User: The target is DNA mismatch repair protein MutT from Candidatus Uhrbacteria, and the binder is a 79-residue minibinder.
Target sequence: MNEEVRQQFYVGVNVALFRGGKLLLGLRKNVAGAGTWGLPGGHLESKEKLVDAARRELSEETGLKPEKLTFINLTNNSQDEKHYLQIAFRADGVEGEAEICEPDCCSTWQWFSTSELPEDIFPPHAAHIAAIIAEEVYRES
Starting binder, the first template: SKTFRYRGQEIELDADNAAEQIGDAAQEAIDFAEENPGEEDEPKKKIIDKYGNTPLGIAILAIVEAIYSAMSDDDDDDQ

In silico complex, binder last:
């Protein structure tokens, strides 16, 4: 029997939403890295386009709807116990405030200055967020 | 211009739409890898044919290789 199936869960699609030099992060709850801050995002699903995953995850978690999503970074997290490919889109043309649409998984959304990021960043997102802020298109961590 | 960090080197990409082209190539590679697991030679050949050895071509090829490496791994259902 072969139960091995390609898992879309090892491709993460995340959204970088900036306003006034600040980045939107969520406080993780009841999931891996609970108590740390991470980007809105989640796993790519089978047959799903990257941009559609970014739009879906942002909407599901915050209720926000961007006018435009632009690919900005791919971070290869090959050093973790889990090998994740982290892909980021920048969201533009977003109105309104983030809502806590999945309260079982996220305690709150908060804007952080990119020069004053929280100390407790979700470790799989740490290099990813750093690369996004540095405007790097690809980073291998 | 955008940067690309590969094998300990930082490479600058001067093409106006480099990020868009990289994102499109990443999407295409994921689509192909999902339908053709382990068959990375064809997309790699297409990248070499299209971009040659330009900085952009090198960046896209590295990303295609990273995608195949990540999607061929058998990781648990952690998330």
């Amino acid at each position: 029997m072969n139960e091995e199936v390609r898992q879309q869960f090892y491709v993460g699609v995340n959204v970088a939403l900036f306003r006034g030099g600040k980045l939107l992060l969520g406080l993780r709850k009841n999931v891996a890295g609970a108590g740390t801050w991470g980007l809105p995002g989640g796993h790519l699903e089978s047959k799903e386009k990257l941009v559609d995953a970014a739009r879906r995850e942002l909407s599901e978690e915050t209720g926000l709807k961007p006018e435009k999503l632009t690919f900005i970074n791919l971070t290869n997290n090959s050093q973790d116990e889990k090998h994740y490919l982290q892909i980021a889109f920048r969201a533009d043309g977003v109105e309104g405030e983030a809502e806590i649409c999945e309260p079982d998984c996220c305690s709150t959304w908060q804007w952080f200055s990119t020069s004053e990021l929280p100390e407790d960043i979700f470790p799989p997102h740490a290099a990813h967020i750093a690369a996004i802020i540095a405007e790097e298109v690809y980073r291998e961590s | 211009s955008k940067t690309f960090r590969y094998r300990g080197q930082e490479i600058e990409l001067d093409a106006d739409n480099a990020a868009e082209q990289i994102g499109d190539a990443a999407q295409e590679a994921i689509d192909f890898a999902e339908e053709n697991p382990g068959e990375e030679d064809e997309p790699k050949k297409k990248i070499i044919d299209k971009y040659g050895n330009t900085p952009l071509g090198i960046a896209i090829l590295a990303i295609v290789e990273a995608i195949y490496s990540a999607m061929s791994d058998d990781d648990d259902d952690d998330q």
Structures and outcomes here are all computed; none of them has been measured at the bench.

User: Take A19L + D77Q. A19 is on the binder's helix 1 and D77 is in the loop near its C-terminal end. Estimate whether the pair improves, impairs or maintains binding.

Expert: It likely improves binding, so both replacements enter the template. A19 only grazes the target's F71, whereas L19 lies against the target's I72 and V137. The larger greasy side chain probably suits these greasy neighbours. Position 77 has no steady contact before or after. The pose also shifts: F4 gains V137, while R5 loses a backbone hydrogen bond with Y138 and E34 loses one to S46. The pair is modelled together, so the gain can't be assigned strictly to L19.

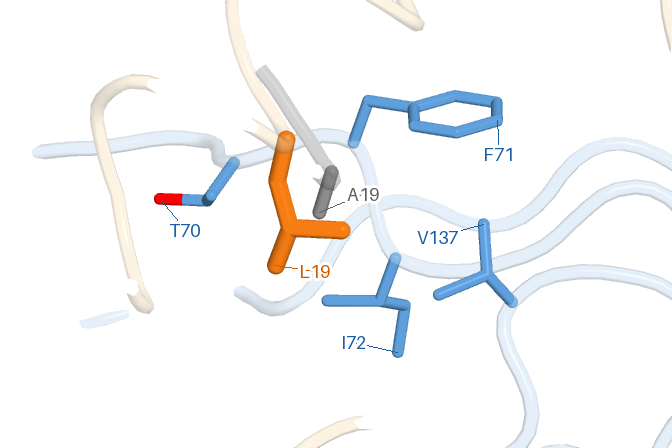
A19L in close-up, with the old side chain in gray, the new one in orange and the target's T70, F71, I72 and V137 in blue. Each close-up shows one of several predicted models, with close polar atoms joined by dashes; the text follows the consensus of the predictions, so the two can differ.

User: Next is S69E + A70V, two neighbours on the binder's helix 3. Does the pair impair binding to the target?

Expert: No, it is predicted to improve binding, and both replacements are kept. S69 has no steady contact, but E69 rests against the target's H83. A70 already touches H83 and L85, and V70 keeps both while adding Y10. A plausible reason is that valine offers more greasy surface than alanine. Elsewhere, E34 regains its hydrogen bond to S46 and its contact with K47. Neither replacement is modelled alone, so they share the credit.

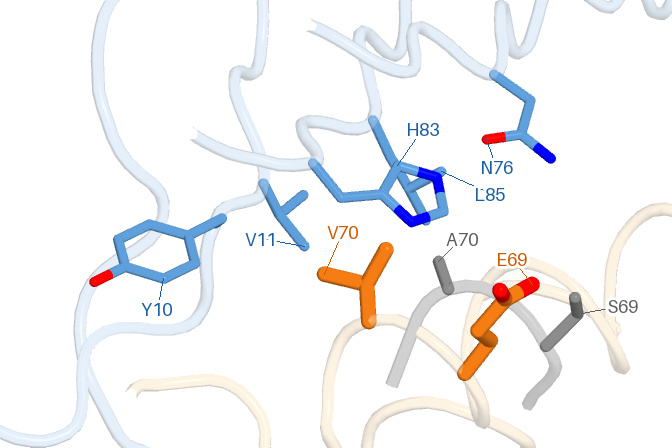
A70V and S69E in close-up, with the target's Y10, V11, N76, H83 and L85.

User: Y6F + D31H changes strand 1 and helix 1 of the binder together. How does it alter the way the binder recognises the target?

Expert: Recognition is predicted to worsen, so the template keeps Y6 and D31. F6 still lies against the target's Y138, as Y6 does. The clearer change is at 31, where D31 forms a salt bridge with the target's K49. H31 instead contacts K47 and hydrogen-bonds to the backbone of E48. Losing a negative charge beside a lysine is a likely cost, though the pairing leaves the blame shared. L19 also loses I72, and E34 loses K47.

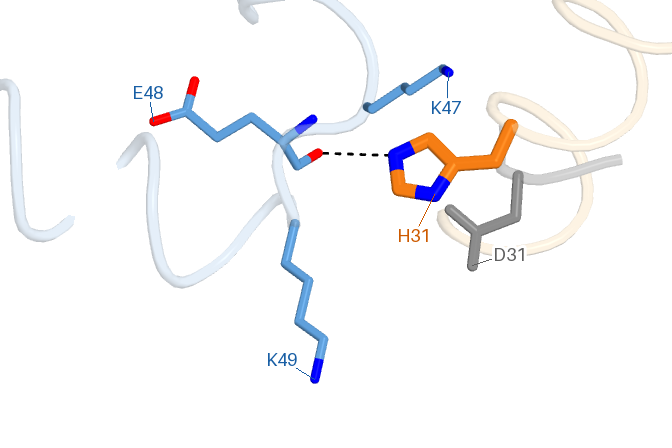
D31H in close-up, with the target's K47, E48 and K49.

User: L19Y + I63F puts an aromatic ring on helix 1 and another on helix 3. Rate the pair as a modification to the binder's binding.

Expert: Harmful, most likely, and by a large margin; the template stays as it is. L19 touches the target's I72 and V137, while Y19 touches T70, F71 and I72. I63 touches L74 and Y138, and F63 adds F71 and V137 to those. V70 even gains F9. The visible losses are at E34, which gives up F9, K47 and its hydrogen bond to S46. Two bulkier side chains may disturb the fit, but the contacts don't fully explain so large a drop.

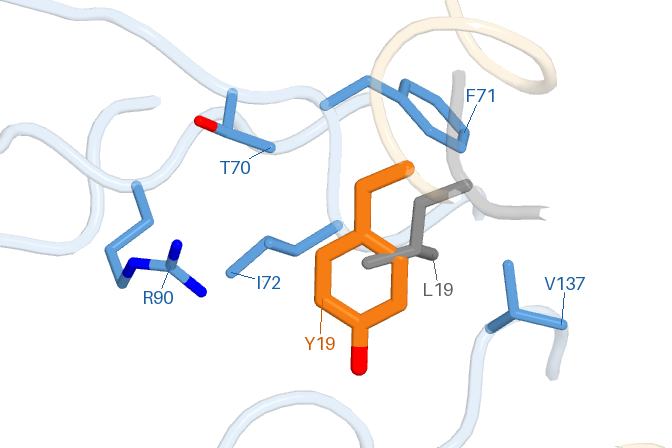
L19Y in close-up, with the target's T70, F71, I72, R90 and V137.

User: Now E35S + V70E, on helices 1 and 3 of the binder. Estimate whether it improves, impairs or maintains binding.

Expert: It likely impairs binding severely, and neither replacement is adopted. In the template, E35 makes only slight contact with the target's K47, but V70 is nestled against Y10, H83 and L85. The model settles on no reliable pose for this candidate, so there are no new contacts to read. Putting a negative charge where valine meets greasy and aromatic side chains is the likelier problem, although E35S isn't ruled out as a contributor.

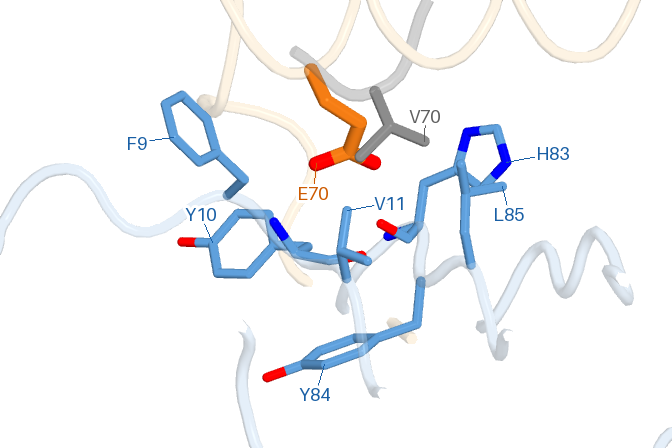
V70E laid onto the template's pose, with the target's F9, Y10, V11, H83, Y84 and L85.

User: D75E lengthens an acidic side chain near the end of the binder's helix 3. Does it impair binding?

Expert: No; binding is predicted to be left intact. The candidate ranks level with the template, which keeps D75. Neither D75 nor E75 has a steady contact with the target, and the negative charge is the same in both. A small change in length at a position outside the interface would be expected to matter little.

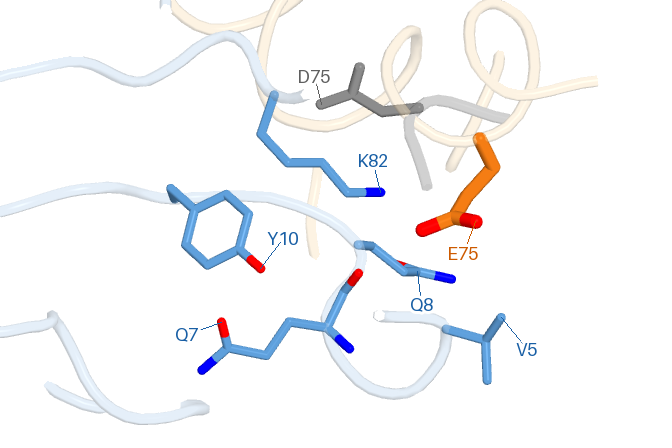
D75E in close-up, with the target's V5, Q7, Q8, Y10 and K82.

User: I22K + V70W changes one residue on helix 1 and one on helix 3. How does it alter the way the binder recognises the target?

Expert: Recognition is predicted to worsen greatly, and the template holds. I22 sits against the target's F71 and V137, and V70 against Y10, H83 and L85. With both replaced, the modelled interface is no longer dependable, so what K22 and W70 would touch is unknown. Lysine brings a charge to a greasy spot, and tryptophan is far larger than valine. Either could be responsible, and this candidate can't separate them.

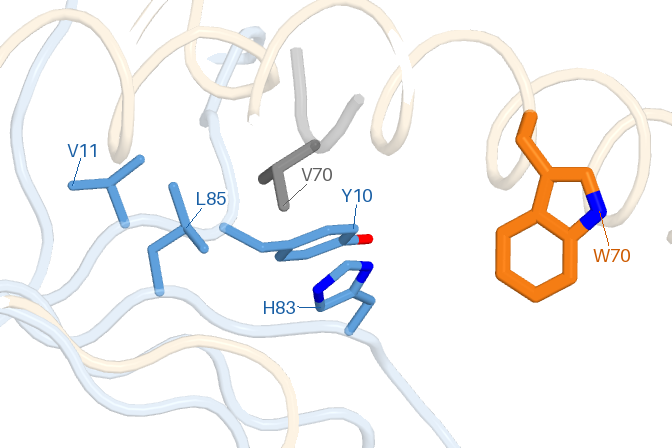
V70W laid onto the template's pose, with the target's Y10, V11, H83 and L85.

User: F4L + I22G trims strand 1 and helix 1 of the binder. Rate it as a modification to the binder's binding.

Expert: Harmful, most likely, with a large predicted loss, so F4 and I22 stay. F4 rests on the target's Y138, and I22 covers F71 and V137. The model gives no trustworthy placement for L4 or G22. Leucine is still greasy, but glycine has no side chain with which to cover F71 and V137. That makes I22G the natural suspect, though this candidate alone doesn't prove it.

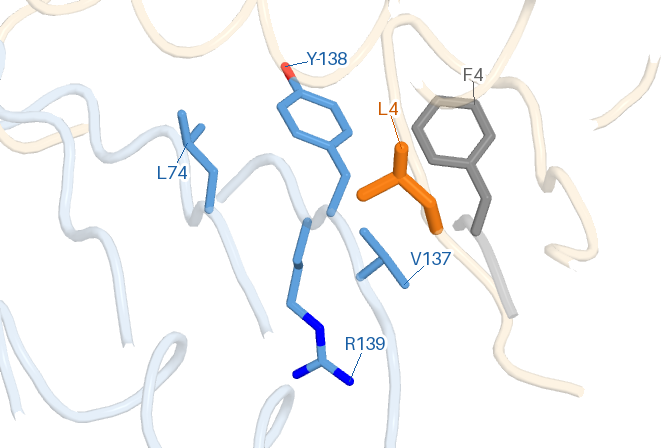
F4L laid onto the template's pose, with the target's L74, V137, Y138 and R139.

User: Q27V + E34M replaces two polar residues on the binder's helix 1. Estimate whether it improves, impairs or maintains binding.

Expert: It likely impairs binding, again by a wide margin, and the template is unchanged. The side chain of Q27 hydrogen-bonds to the backbone of the target's L50 and also touches K49 and L50. E34 hydrogen-bonds to S46 and to the backbone of K47, with further contact to F9 and K47. No firm pose emerges for V27 and M34. Neither new side chain can make such hydrogen bonds, which may explain the drop, but the two positions can't be told apart here.

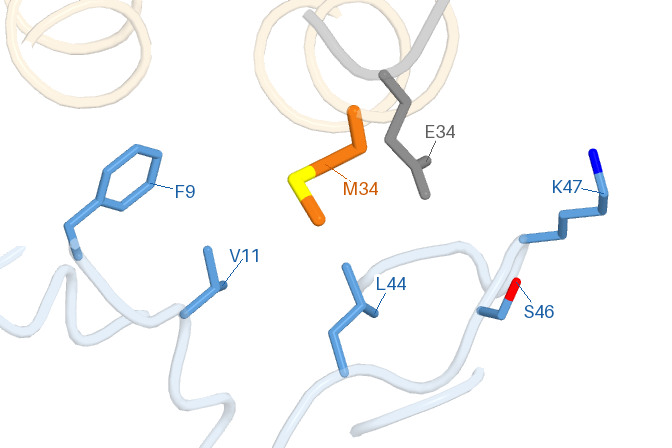
E34M in close-up, with the target's F9, V11, L44, S46 and K47.

User: R5K swaps one positive side chain for another on strand 1. Does it impair binding to the target?

Expert: No; binding is predicted to be left intact, at about the template's level. R5 stays in the template. It forms a salt bridge with the target's E136, and K5 forms one too, while also lying against that residue. K5 comes near the target's R139, which carries the same charge. The retained positive charge opposite E136 probably accounts for the even result.

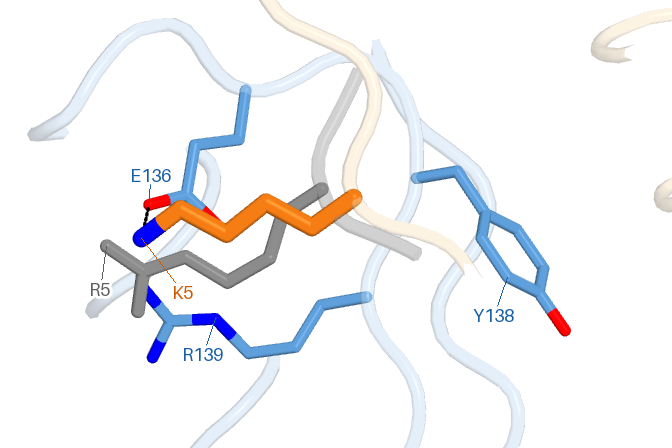
R5K in close-up, with the target's E136, Y138 and R139.

User: R5K + G23E keeps that lysine and adds an acidic residue on helix 1. How does it alter the way the binder recognises the target?

Expert: Recognition is predicted to worsen sharply, and neither replacement is carried forward. R5K alone holds level, so the extra loss points to G23E, at least in this pairing. G23 only skims the target's F71. A glutamate there is much larger and brings a charge next to an aromatic ring, a likely poor match. The model offers no reliable pose to show how E23 would sit.

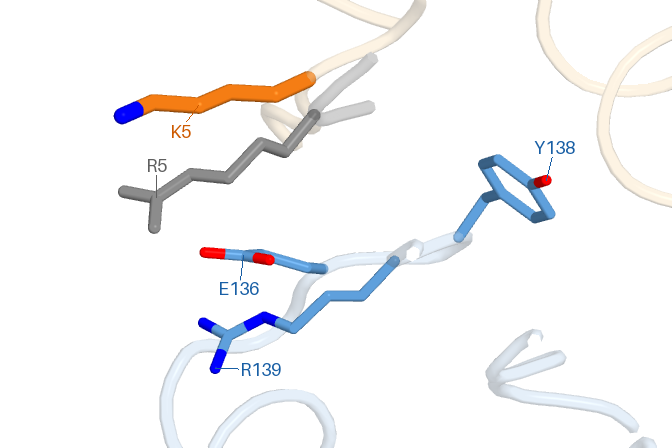
R5K laid onto the template's pose, with the target's E136, Y138 and R139.

User: A26E + V70N places polar side chains on helices 1 and 3. Rate it as a modification to the binder's binding.

Expert: Harmful, most likely, and strongly so; A26 and V70 remain. A26 has slight contact with the target's L50, and V70 covers Y10, H83 and L85. The candidate's pose is too uncertain to yield contacts. Both replacements put polar groups where the template offers small greasy ones, which is a reasonable explanation for the loss. How much each contributes is open.

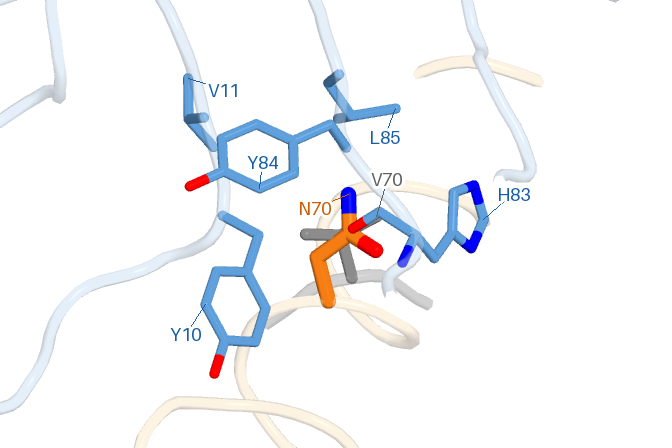
V70N laid onto the template's pose, with the target's Y10, V11, H83, Y84 and L85.

User: Take F4L by itself, on strand 1 of the binder. Estimate whether it improves, impairs or maintains binding.

Expert: It likely improves binding, and L4 joins the template. F4 touches the target's Y138, and so does L4, so the main contact survives the change. The binder's I63 also picks up the target's F71. Leucine may simply fit better here, being greasy but less bulky than phenylalanine. The result also reflects back on F4L + I22G: with F4L favourable alone, the heavy loss in that pair points to I22G.

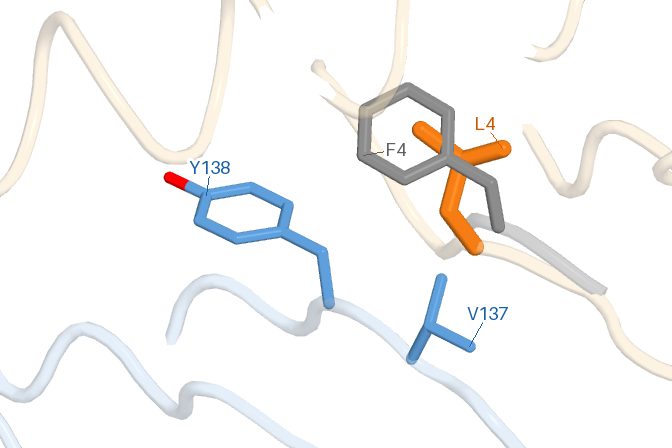
F4L in close-up, with the target's V137 and Y138.

User: L4A shortens the same strand 1 position further. Does it impair binding?

Expert: Yes, binding is predicted to be badly impaired, so L4 stays. L4 lies against the target's Y138, while A4 just brushes it, and I63 loses its contact with F71. Alanine is probably too small to fill the space. Two other changes look harmless or even helpful: R5 now rests against E136, and the binder's E10 no longer sits near that like-charged residue. They evidently don't make up for the loss in the prediction.

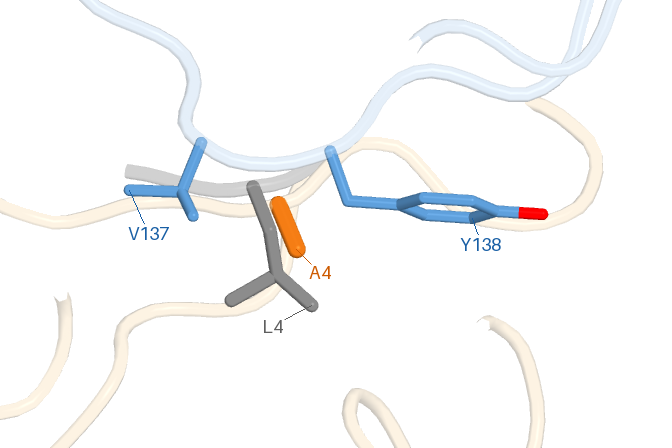
L4A in close-up, with the target's V137 and Y138.

User: K2L + L4A combines that alanine with a greasy residue in the binder's N-terminal loop. How does it alter the way the binder recognises the target?

Expert: Recognition is predicted to be unchanged overall, and the template keeps K2 and L4. K2 forms a salt bridge with the target's E135. L2 gives that up and settles against V137. A4 has only faint contact with V137 and Y138, L13 loses V137, and I63 again loses F71. Since L4A alone is far worse, K2L appears to offset its cost, perhaps through the greasy contact with V137. K2L alone is not modelled, so its own effect is unknown.

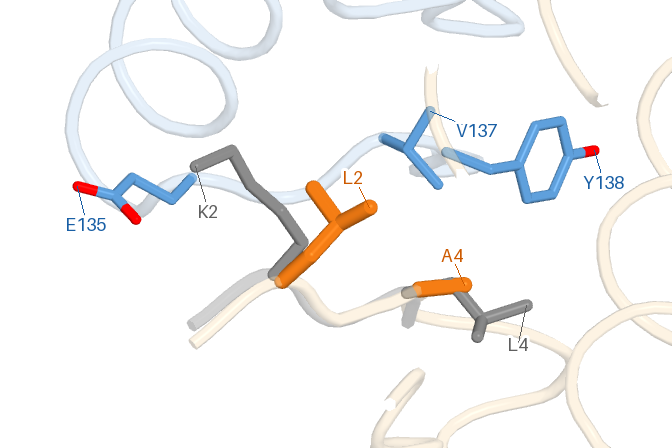
K2L and L4A in close-up, with the target's E135, V137 and Y138.

User: G23N + E69K alters helix 1 and reverses a charge on helix 3. Rate it as a modification to the binder's binding.

Expert: Harmful, most likely, by a large margin, and the template stands. G23 has a light touch on the target's F71, and E69 rests against H83. No dependable pose is available for N23 and K69. Asparagine is bulkier and more polar than glycine, which may suit the spot beside F71 poorly. The charge reversal at 69 could matter as well, and nothing here separates the two.

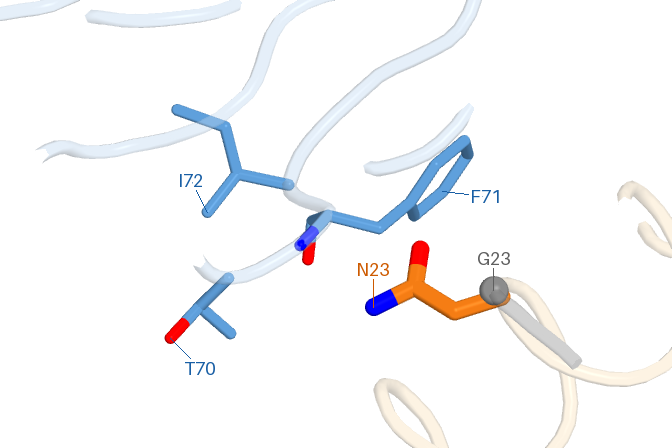
G23N laid onto the template's pose, with the target's T70, F71 and I72.

User: E34R reverses the charge at a helix 1 position facing a target loop. Estimate whether it improves, impairs or maintains binding.

Expert: It likely maintains binding, and E34 is retained. The side chain of E34 hydrogen-bonds to the backbone of the target's K47 and lies against that residue. R34 keeps the contact with K47 and hydrogen-bonds to the backbone of E45 and E48 instead. Both side chains are long and polar, so one set of hydrogen bonds plausibly stands in for the other despite the reversed charge.

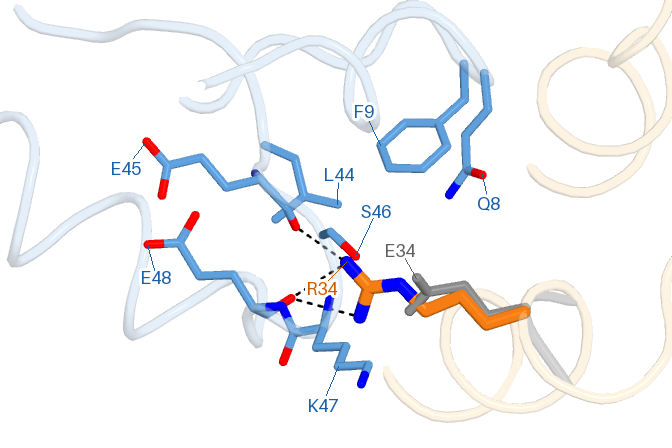
E34R in close-up, with the target's Q8, F9, L44, E45, S46, K47 and E48.

User: I63V trims a greasy side chain on the binder's helix 3. Does it impair binding?

Expert: No; binding is predicted to be left intact, and I63 stays in the template. I63 touches the target's F71, L74 and Y138. V63 gives up F71 but keeps the other two. Valine is slightly smaller yet just as greasy in character, which probably explains why the predicted effect is negligible.

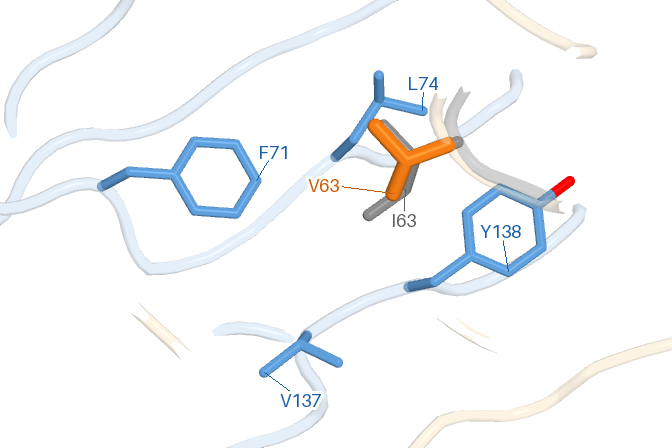
I63V in close-up, with the target's F71, L74, V137 and Y138.

User: I63V + D74Q adds a change further along helix 3. How does it alter the way the binder recognises the target?

Expert: Recognition is predicted to be unchanged, and neither replacement is taken up. V63 again keeps L74 and Y138 without F71. D74 lies against the target's F9, while Q74 makes only marginal contact with it. I63V alone also holds level, so D74Q seems to add little either way. The contact with F9 is probably a minor one.

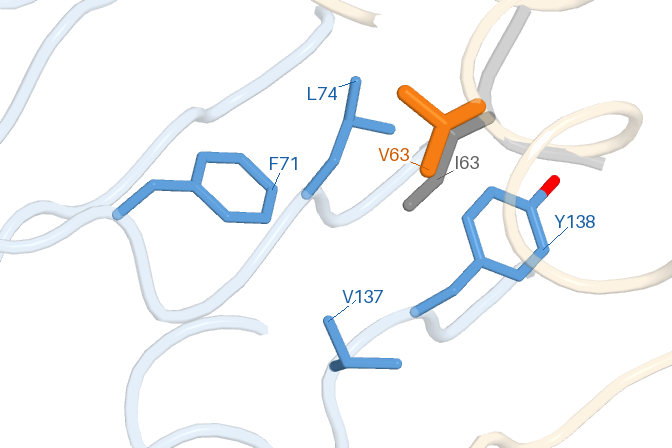
I63V in close-up, with the target's F71, L74, V137 and Y138.

User: Which design is the best at the end?

Expert: It is the template carrying A19L, D77Q, S69E, A70V and F4L, predicted to be far better than the starting binder.
Final binder: SKTLRYRGQEIELDADNALEQIGDAAQEAIDFAEENPGEEDEPKKKIIDKYGNTPLGIAILAIVEAIYEVMSDDDDQDQ

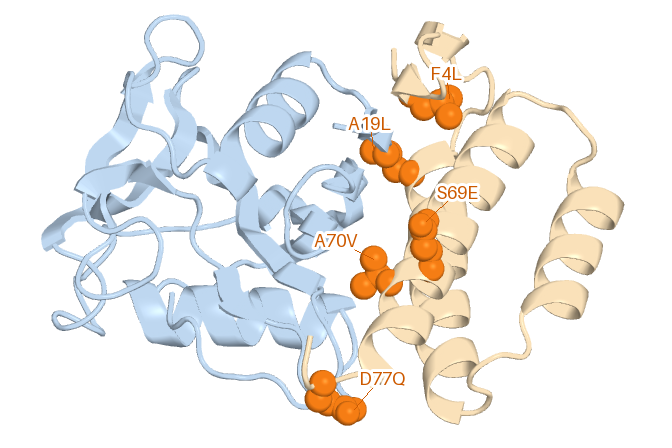
The whole final complex, with the target in pale blue, the binder in pale orange and the side chains that differ from the start as orange spheres.

User: What does this target want from a binder?

Expert: The predictions favor a greasy core with polar contacts around it. At the core, L19 and I22 on helix 1, I63, I67 and V70 on helix 3, and L4 on strand 1 cover the target's T70, F71, I72, L74, H83, L85, V137 and Y138. Size matters as well as greasiness. At 4, leucine is favored over phenylalanine, and alanine alone is far too small. At 63, isoleucine and valine serve equally well. At 70, valine came in with a gain shared with S69E, and glutamate, tryptophan and asparagine all appear in failed pairs. I22 is best left greasy: glycine there is strongly suspected of harm, and lysine is doubtful.

Around the core, charge should answer charge. K2 faces the target's E135, R5 faces E136, and D31 faces K49. Lysine can replace R5, while histidine at 31 looks unfavorable, though it was modelled only with Y6F. Along the target's loop from K47 to L50, the predictions favor side chains that can hydrogen-bond to the backbone: Q27, and glutamate or arginine at 34. Turning both positions greasy together is predicted to be costly.

What to avoid is bulk or charge where helix 1 runs close to the target. G23 is best kept as glycine, with glutamate the clearest warning and asparagine a less certain one, and A26 is probably best kept small. Positions with little or no contact, such as 75, offer little to gain.